Biochemist: The target is a nucleotidyltransferase domain protein from the Bacteroidota/Chlorobiota group: MCLKQANKVKMSEETINKIRKFFKDKPVIKAYLFGSYARNQHDEKSDIDILVELDYSQKVGIEYIRMQIDLEELLNTKVDLVSAGGLSKYVKPYIDKDKVLIYERYN

The starting design is a 67-residue minibinder: DDDDEYLERLLRTLKRRIRRRARMLIRWIKRIKDDEDITVDDVSEEFKALLFDEFEALEDIYEEFSQ

What does the site look like?

Structural biologist: These binders have never been made or assayed, so every structure and outcome is a prediction. Two binder helices cover a hydrophobic patch around the target's Ile62, Tyr64 and Ile65. Helix 1 also presents arginines to the target's Asp47, Asp49 and Asp80, while helix 2 runs past target loops carrying Tyr56, Lys59 and Ser88.

Biochemist: The first trial gives the binder serine in place of Arg21, tryptophan in place of Phe52 and serine in place of Asp53. What happens?

Structural biologist: It ranks far lower than the start, which remains the template, our best design so far. Arg21 pairs with target Asp80, Asp53 hydrogen-bonds to target Tyr56 and Ser83, and Phe52 only grazes that tyrosine. Serines may be too short for those bonds, but the variant has no reliable placement to inspect.

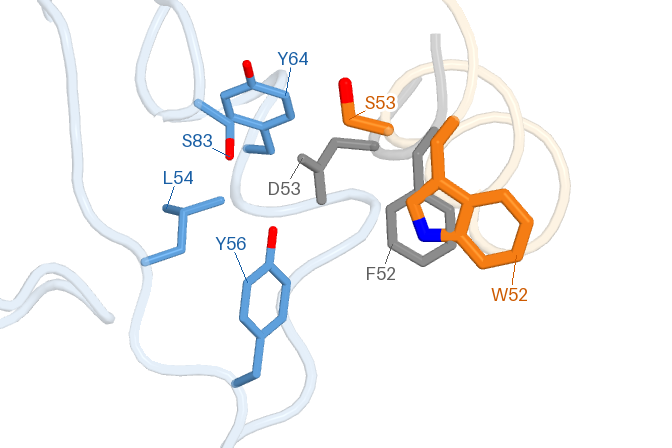
Serine in place of Asp53 and tryptophan in place of Phe52, old side chains gray and new orange, with target Tyr56, Tyr64 and Ser83 blue. Dashes in these pictures mark polar contacts in a single prediction; the text goes by what most predictions agree on, which may be fewer bonds.

Biochemist: And tyrosine in place of Arg17, isoleucine in place of Asp53 and methionine in place of Glu54?

Structural biologist: The calculation strongly disfavors them. Arg17 normally hydrogen-bonds to the target's Tyr64, Gln68 and Leu81 backbone, while Glu54 hardly reaches the target. Replacing both Arg17 and Asp53 probably dismantles a polar network, though no convincing complex emerges to confirm it.

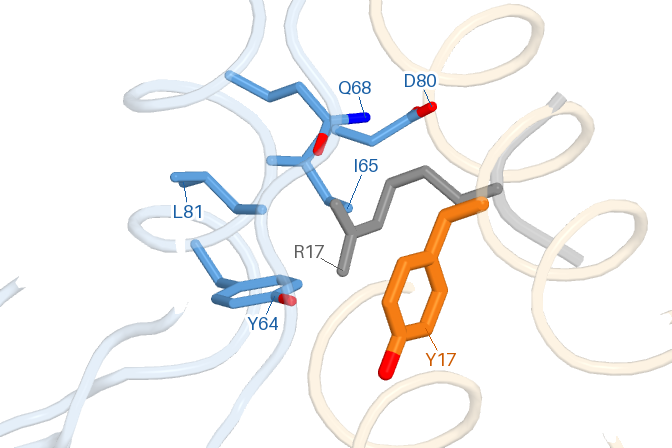
Tyrosine in place of Arg17, with target Tyr64, Gln68 and Leu81.

Biochemist: What about just asparagine in place of Asp53?

Structural biologist: That is predicted to be neutral, so the template stays. The amide keeps the hydrogen bonds to target Tyr56 and Ser83, suggesting that the charge is dispensable.

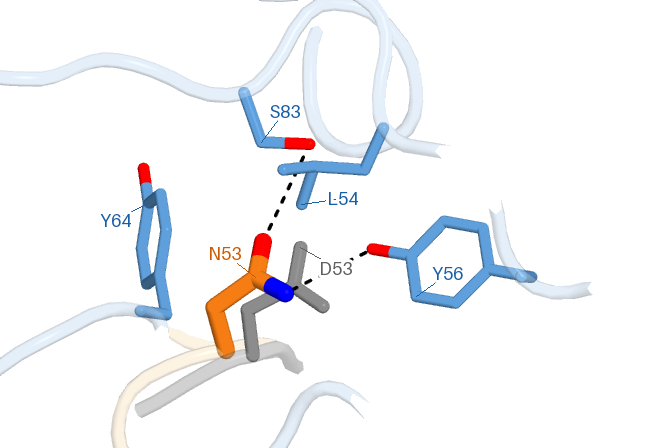
Asparagine in place of Asp53, with target Tyr56, Tyr64 and Ser83.

Biochemist: Further along helix 2, glutamate in place of Asp60?

Structural biologist: It ranks higher and becomes the template. Both acids pair with target Lys59 and hydrogen-bond to the target's Ile62 backbone. The longer glutamate also lies against that lysine, which may outweigh the lost salt bridge between binder Glu64 and target Arg66.

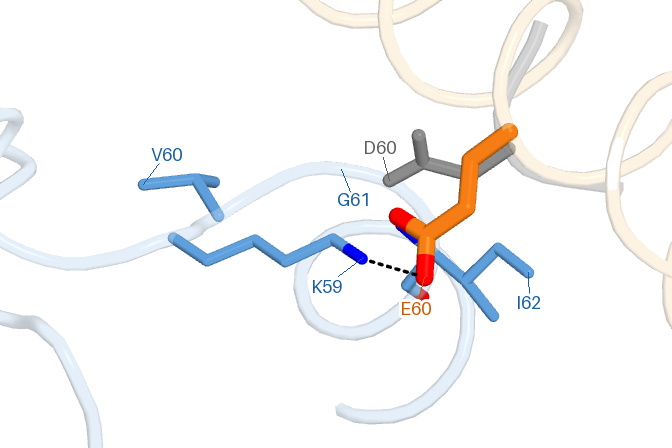
Glutamate in place of Asp60, with target Lys59 and Ile62.

Biochemist: Arginine in place of Lys30, with glutamate in place of Asp53?

Structural biologist: The ranking hardly moves, and neither is kept. Position 30 makes no lasting contact either way. Glu53 preserves the bonds to target Tyr56 and Ser83, so extra length seems tolerated.

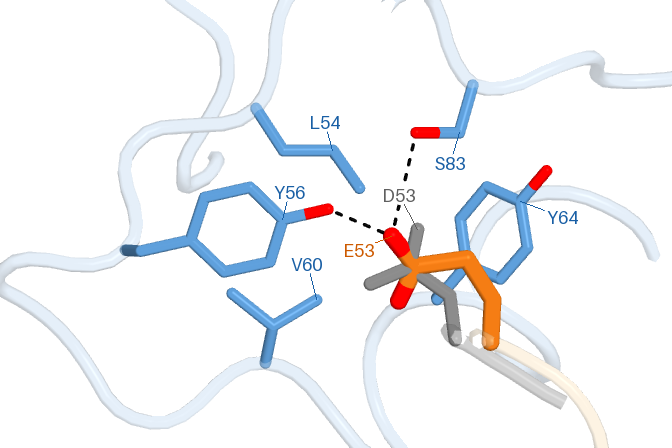
Glutamate in place of Asp53, with target Leu54, Tyr56 and Ser83.

Biochemist: How about asparagine in place of Arg16, tyrosine in place of Arg20 and phenylalanine in place of Asp53?

Structural biologist: That design is predicted to bind worse. Helix 1 gives up Arg16's salt bridge to target Glu72 and Arg20's to the aspartate cluster. Phe53 nestles among target Leu54, Tyr56, Val60 and Tyr64 but loses the hydrogen bonds. The added packing apparently cannot repay the polar losses.

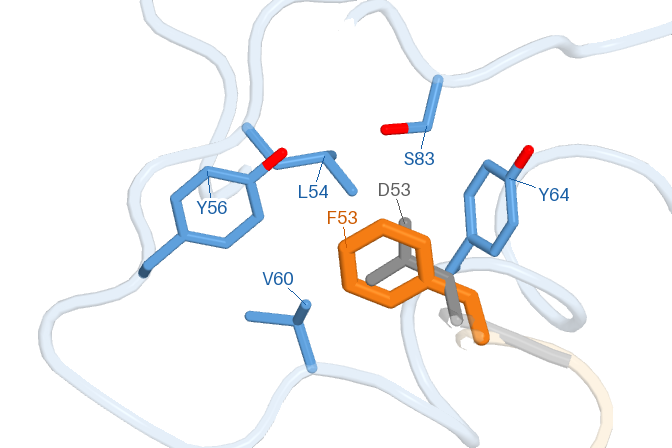
Phenylalanine in place of Asp53, with target Leu54, Tyr56, Val60 and Tyr64.

Biochemist: Methionine in place of Leu50?

Structural biologist: The calculation favors it, and it joins the template. On helix 2, leucine only brushes target Gly86, whereas methionine settles against both Gly86 and Ser88. Its flexible, unbranched chain probably fits this loop better. Nearby, binder Glu46 gains a hydrogen bond to the target's Lys89 backbone.

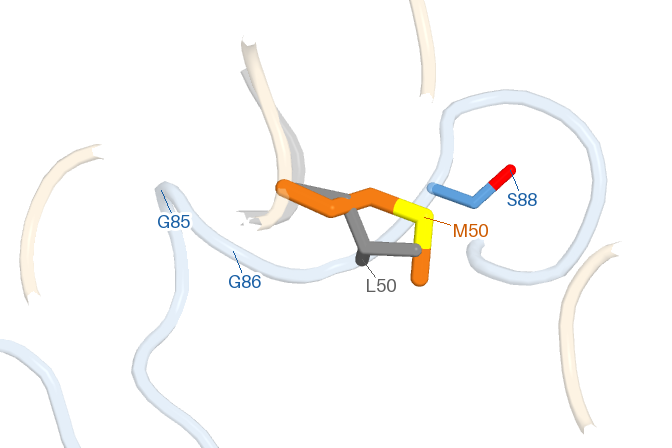
Methionine in place of Leu50, with target Gly86 and Ser88.

Biochemist: What of arginine in place of Leu10, leucine in place of Arg20 and lysine in place of Glu60?

Structural biologist: A much weaker binder is expected, with no dependable pose. Leu10 sits on target Ile62 and Ile65, Arg20 binds target aspartates, and Glu60 pairs with target Lys59. Burying a charge, removing salt bridges or opposing like charges could each hurt.

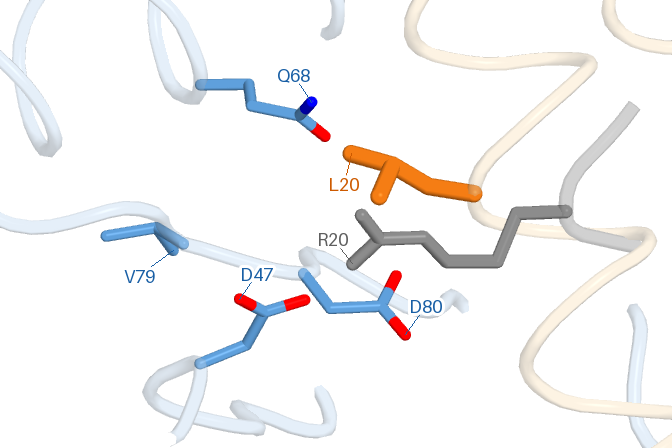
Leucine in place of Arg20, with target Asp47 and Asp80.

Biochemist: Leucine in place of Ile32, plus alanine in place of Asp53?

Structural biologist: This pair ranks far lower. Leu32 loses isoleucine's contact with target Tyr90. Ala53 still touches target Tyr64 but cannot hydrogen-bond to Tyr56 or Ser83. Either loss might be responsible.

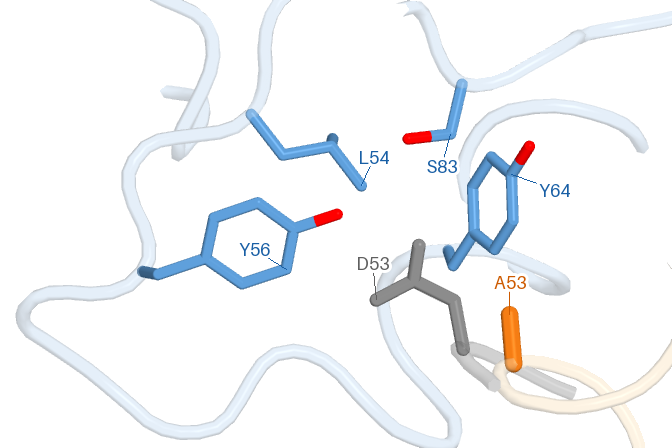
Alanine in place of Asp53, with target Tyr56, Tyr64 and Ser83.

Biochemist: Suppose we have alanine in place of Tyr6, histidine in place of Arg20 and lysine in place of Ala57?

Structural biologist: Predicted binding is far worse, and the binder's position becomes uncertain. Tyr6 normally hydrogen-bonds to target Arg66, and Ala57 fits against target Gly61 and Ile65, where lysine may be too large. Histidine is also shorter than arginine and mostly uncharged, probably a poor partner for the aspartates.

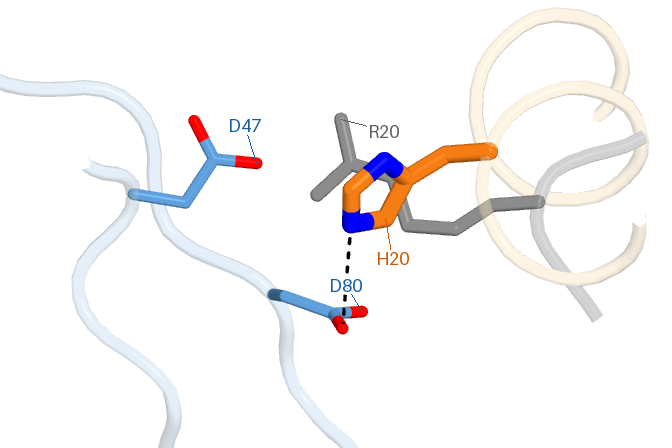
Histidine in place of Arg20, with target Asp47 and Asp80.

Biochemist: Lysine in place of Arg16?

Structural biologist: It ranks level with the template and is not adopted. Either positive side chain forms the salt bridge to target Glu72.

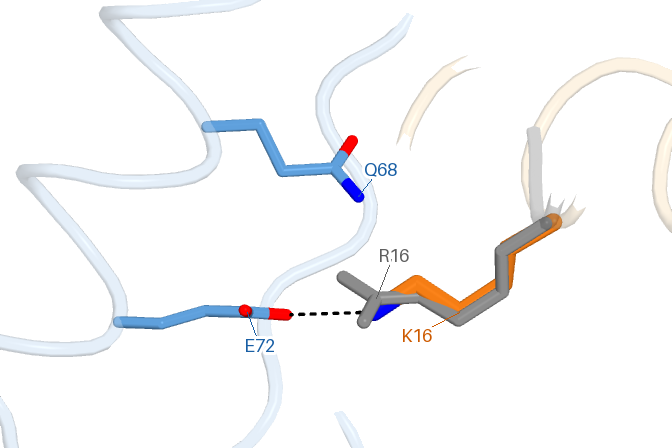
Lysine in place of Arg16, with target Gln68 and Glu72.

Biochemist: And glutamate in place of Phe52?

Structural biologist: It is also predicted to be neutral, leaving the template unchanged. The ring merely skims target Tyr56 and glutamate finds no stable partner, so little seems at stake.

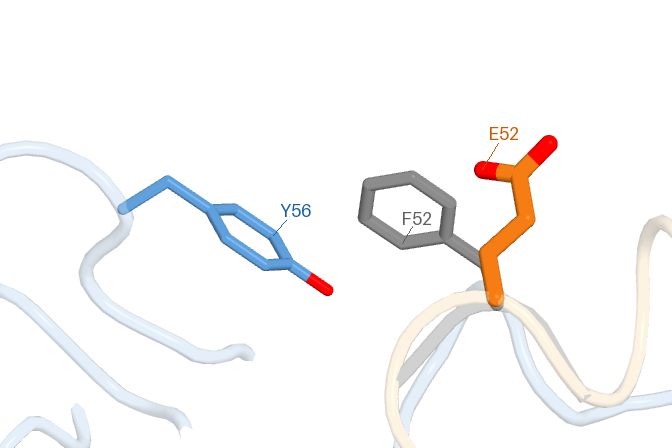
Glutamate in place of Phe52, with target Tyr56.

Biochemist: How does the trial with proline in place of Ile29 and asparagine in place of Glu60 go?

Structural biologist: It is predicted to be deleterious. Pro29 loses contact with target Tyr90 and may distort helix 1. Asn60 stays against target Ile62 but lacks both the bond to its backbone and the salt bridge to target Lys59. The two effects cannot be separated.

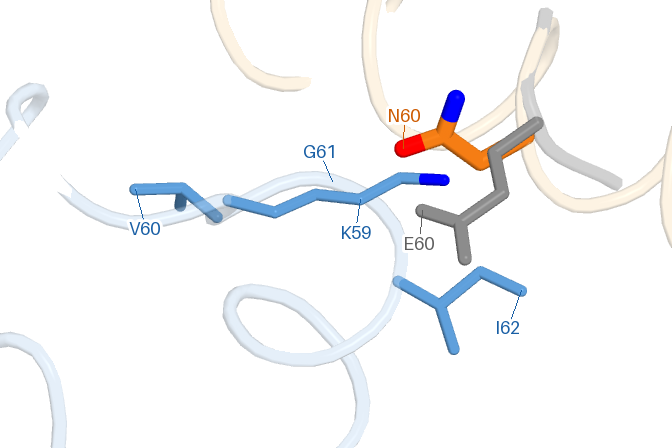
Asparagine in place of Glu60, with target Lys59, Gly61 and Ile62.

Biochemist: Phenylalanine in place of Glu54?

Structural biologist: That substitution alone ranks far lower. In the template, Glu54 rests against target Tyr64. A rigid ring might crowd that spot, but without a trustworthy pose the cause stays open.

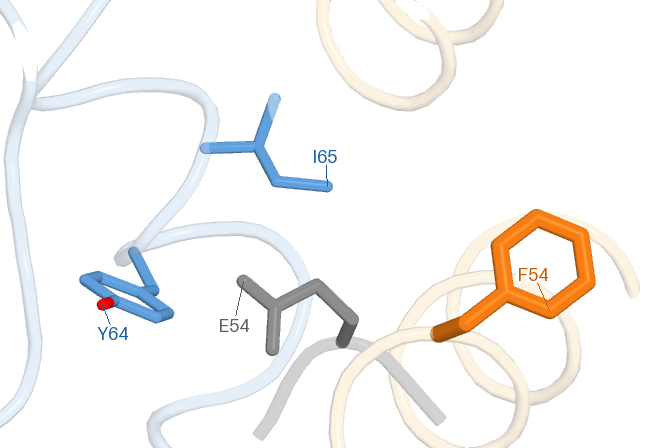
Phenylalanine in place of Glu54, with target Tyr64 and Ile65.

Biochemist: Glutamine in place of Arg16, together with valine in place of Ile29?

Structural biologist: This is expected to be a stronger binder, and both enter the template. Yet position 16 loses its salt bridge to target Glu72, position 29 its packing with target Tyr90, and binder Glu46 its hydrogen bond to target Ser88. The contacts do not explain the gain.

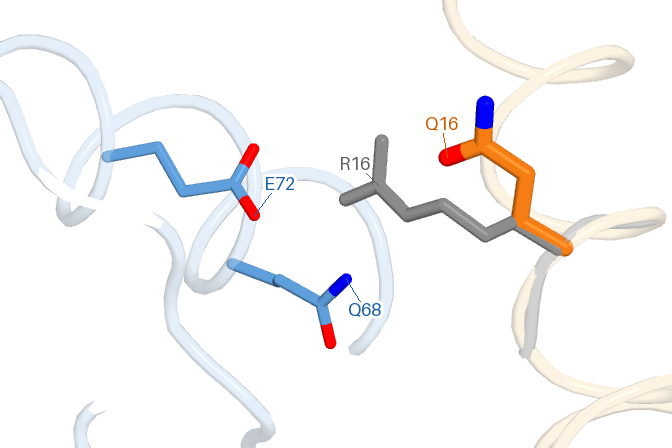
Glutamine in place of Arg16, with target Gln68 and Glu72.

Biochemist: What about glutamate in place of Arg9, alanine in place of Trp28 and lysine in place of Ala49?

Structural biologist: Together they are predicted to be beneficial, and all are carried forward. Glu9 still touches target Ile69 but gives up the salt bridge to Glu73. Where tryptophan meets target Val91 and Tyr94, Ala28 meets Tyr90 and Val91. Ala49 scarcely reaches the target, whereas Lys49 lies along its Gly86 and hydrogen-bonds to its Leu87 backbone. Binder Gln16, Arg20 and Met24 gain contacts while some packing elsewhere is lost, so the helices may be reseating. No single substitution can take the credit.

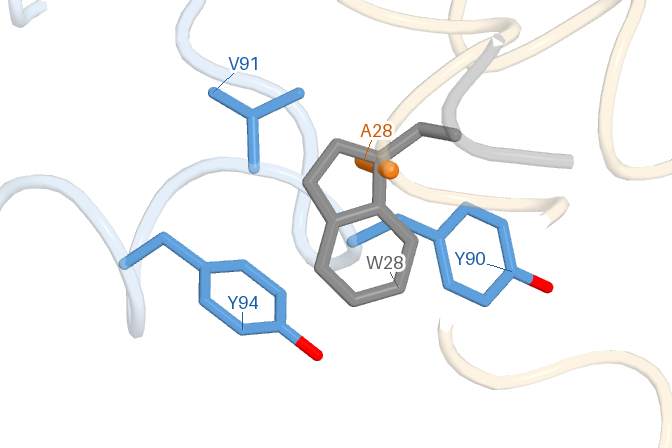
Alanine in place of Trp28, with target Tyr90, Val91 and Tyr94.

Biochemist: Tryptophan in place of Asp42?

Structural biologist: The calculation disfavors it, so the template stands. Asp42, on helix 2, forms a salt bridge with target Lys89 and a hydrogen bond with Tyr90. Tryptophan touches both but makes neither bond, suggesting that bulk cannot replace polar pairing here.

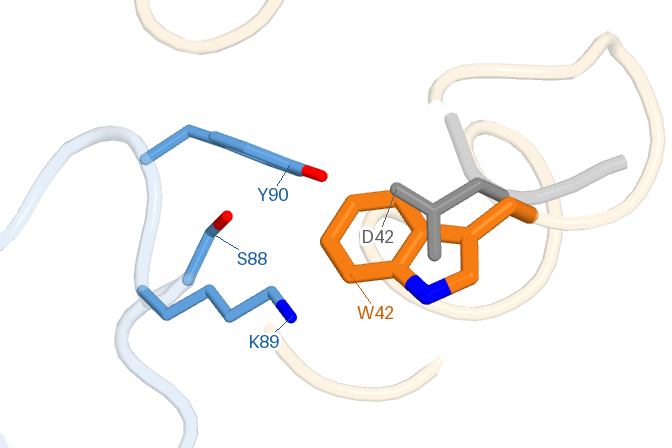
Tryptophan in place of Asp42, with target Lys89 and Tyr90.

Biochemist: Which design is best overall?

Structural biologist: The one carrying Glu9, Gln16, Ala28, Val29, Lys49, Met50 and Glu60. It ranks far higher than the start, with a confidently predicted interface: DDDDEYLEELLRTLKQRIRRRARMLIRAVKRIKDDEDITVDDVSEEFKKMLFDEFEALEEIYEEFSQ

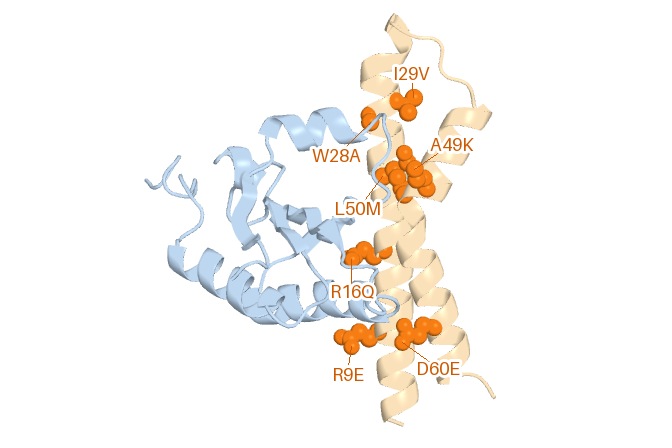
The final complex, target pale blue and binder pale orange, with side chains that differ from the start as orange spheres.

Biochemist: So what does this target want from a binder?

Structural biologist: The predictions favor hydrophobic packing surrounded by matched polar groups. Binder Leu10, Ala57 and Ile61 cover target Ile62 and Ile65. On helix 1, Arg17 hydrogen-bonds to target Tyr64 and Gln68, while Arg20 and Arg21 meet the acidic patch around target Asp80.

On helix 2, they favor aspartate, asparagine or glutamate at 53 to reach target Tyr56 and Ser83, glutamate at 60 for target Lys59, methionine at 50 against the target's Ser88 loop, and aspartate at 42 for target Lys89. Alanine at 28 and lysine at 49 are supported only in combination, and positions 16 and 52 appear tolerant.

They disfavor phenylalanine at 54 and tryptophan at 42. Less certainly, because these changes come bundled with others, they argue against replacing the arginines at 17, 20 and 21, putting a very short or nonpolar residue at 53, removing the acid at 60, or introducing proline into helix 1.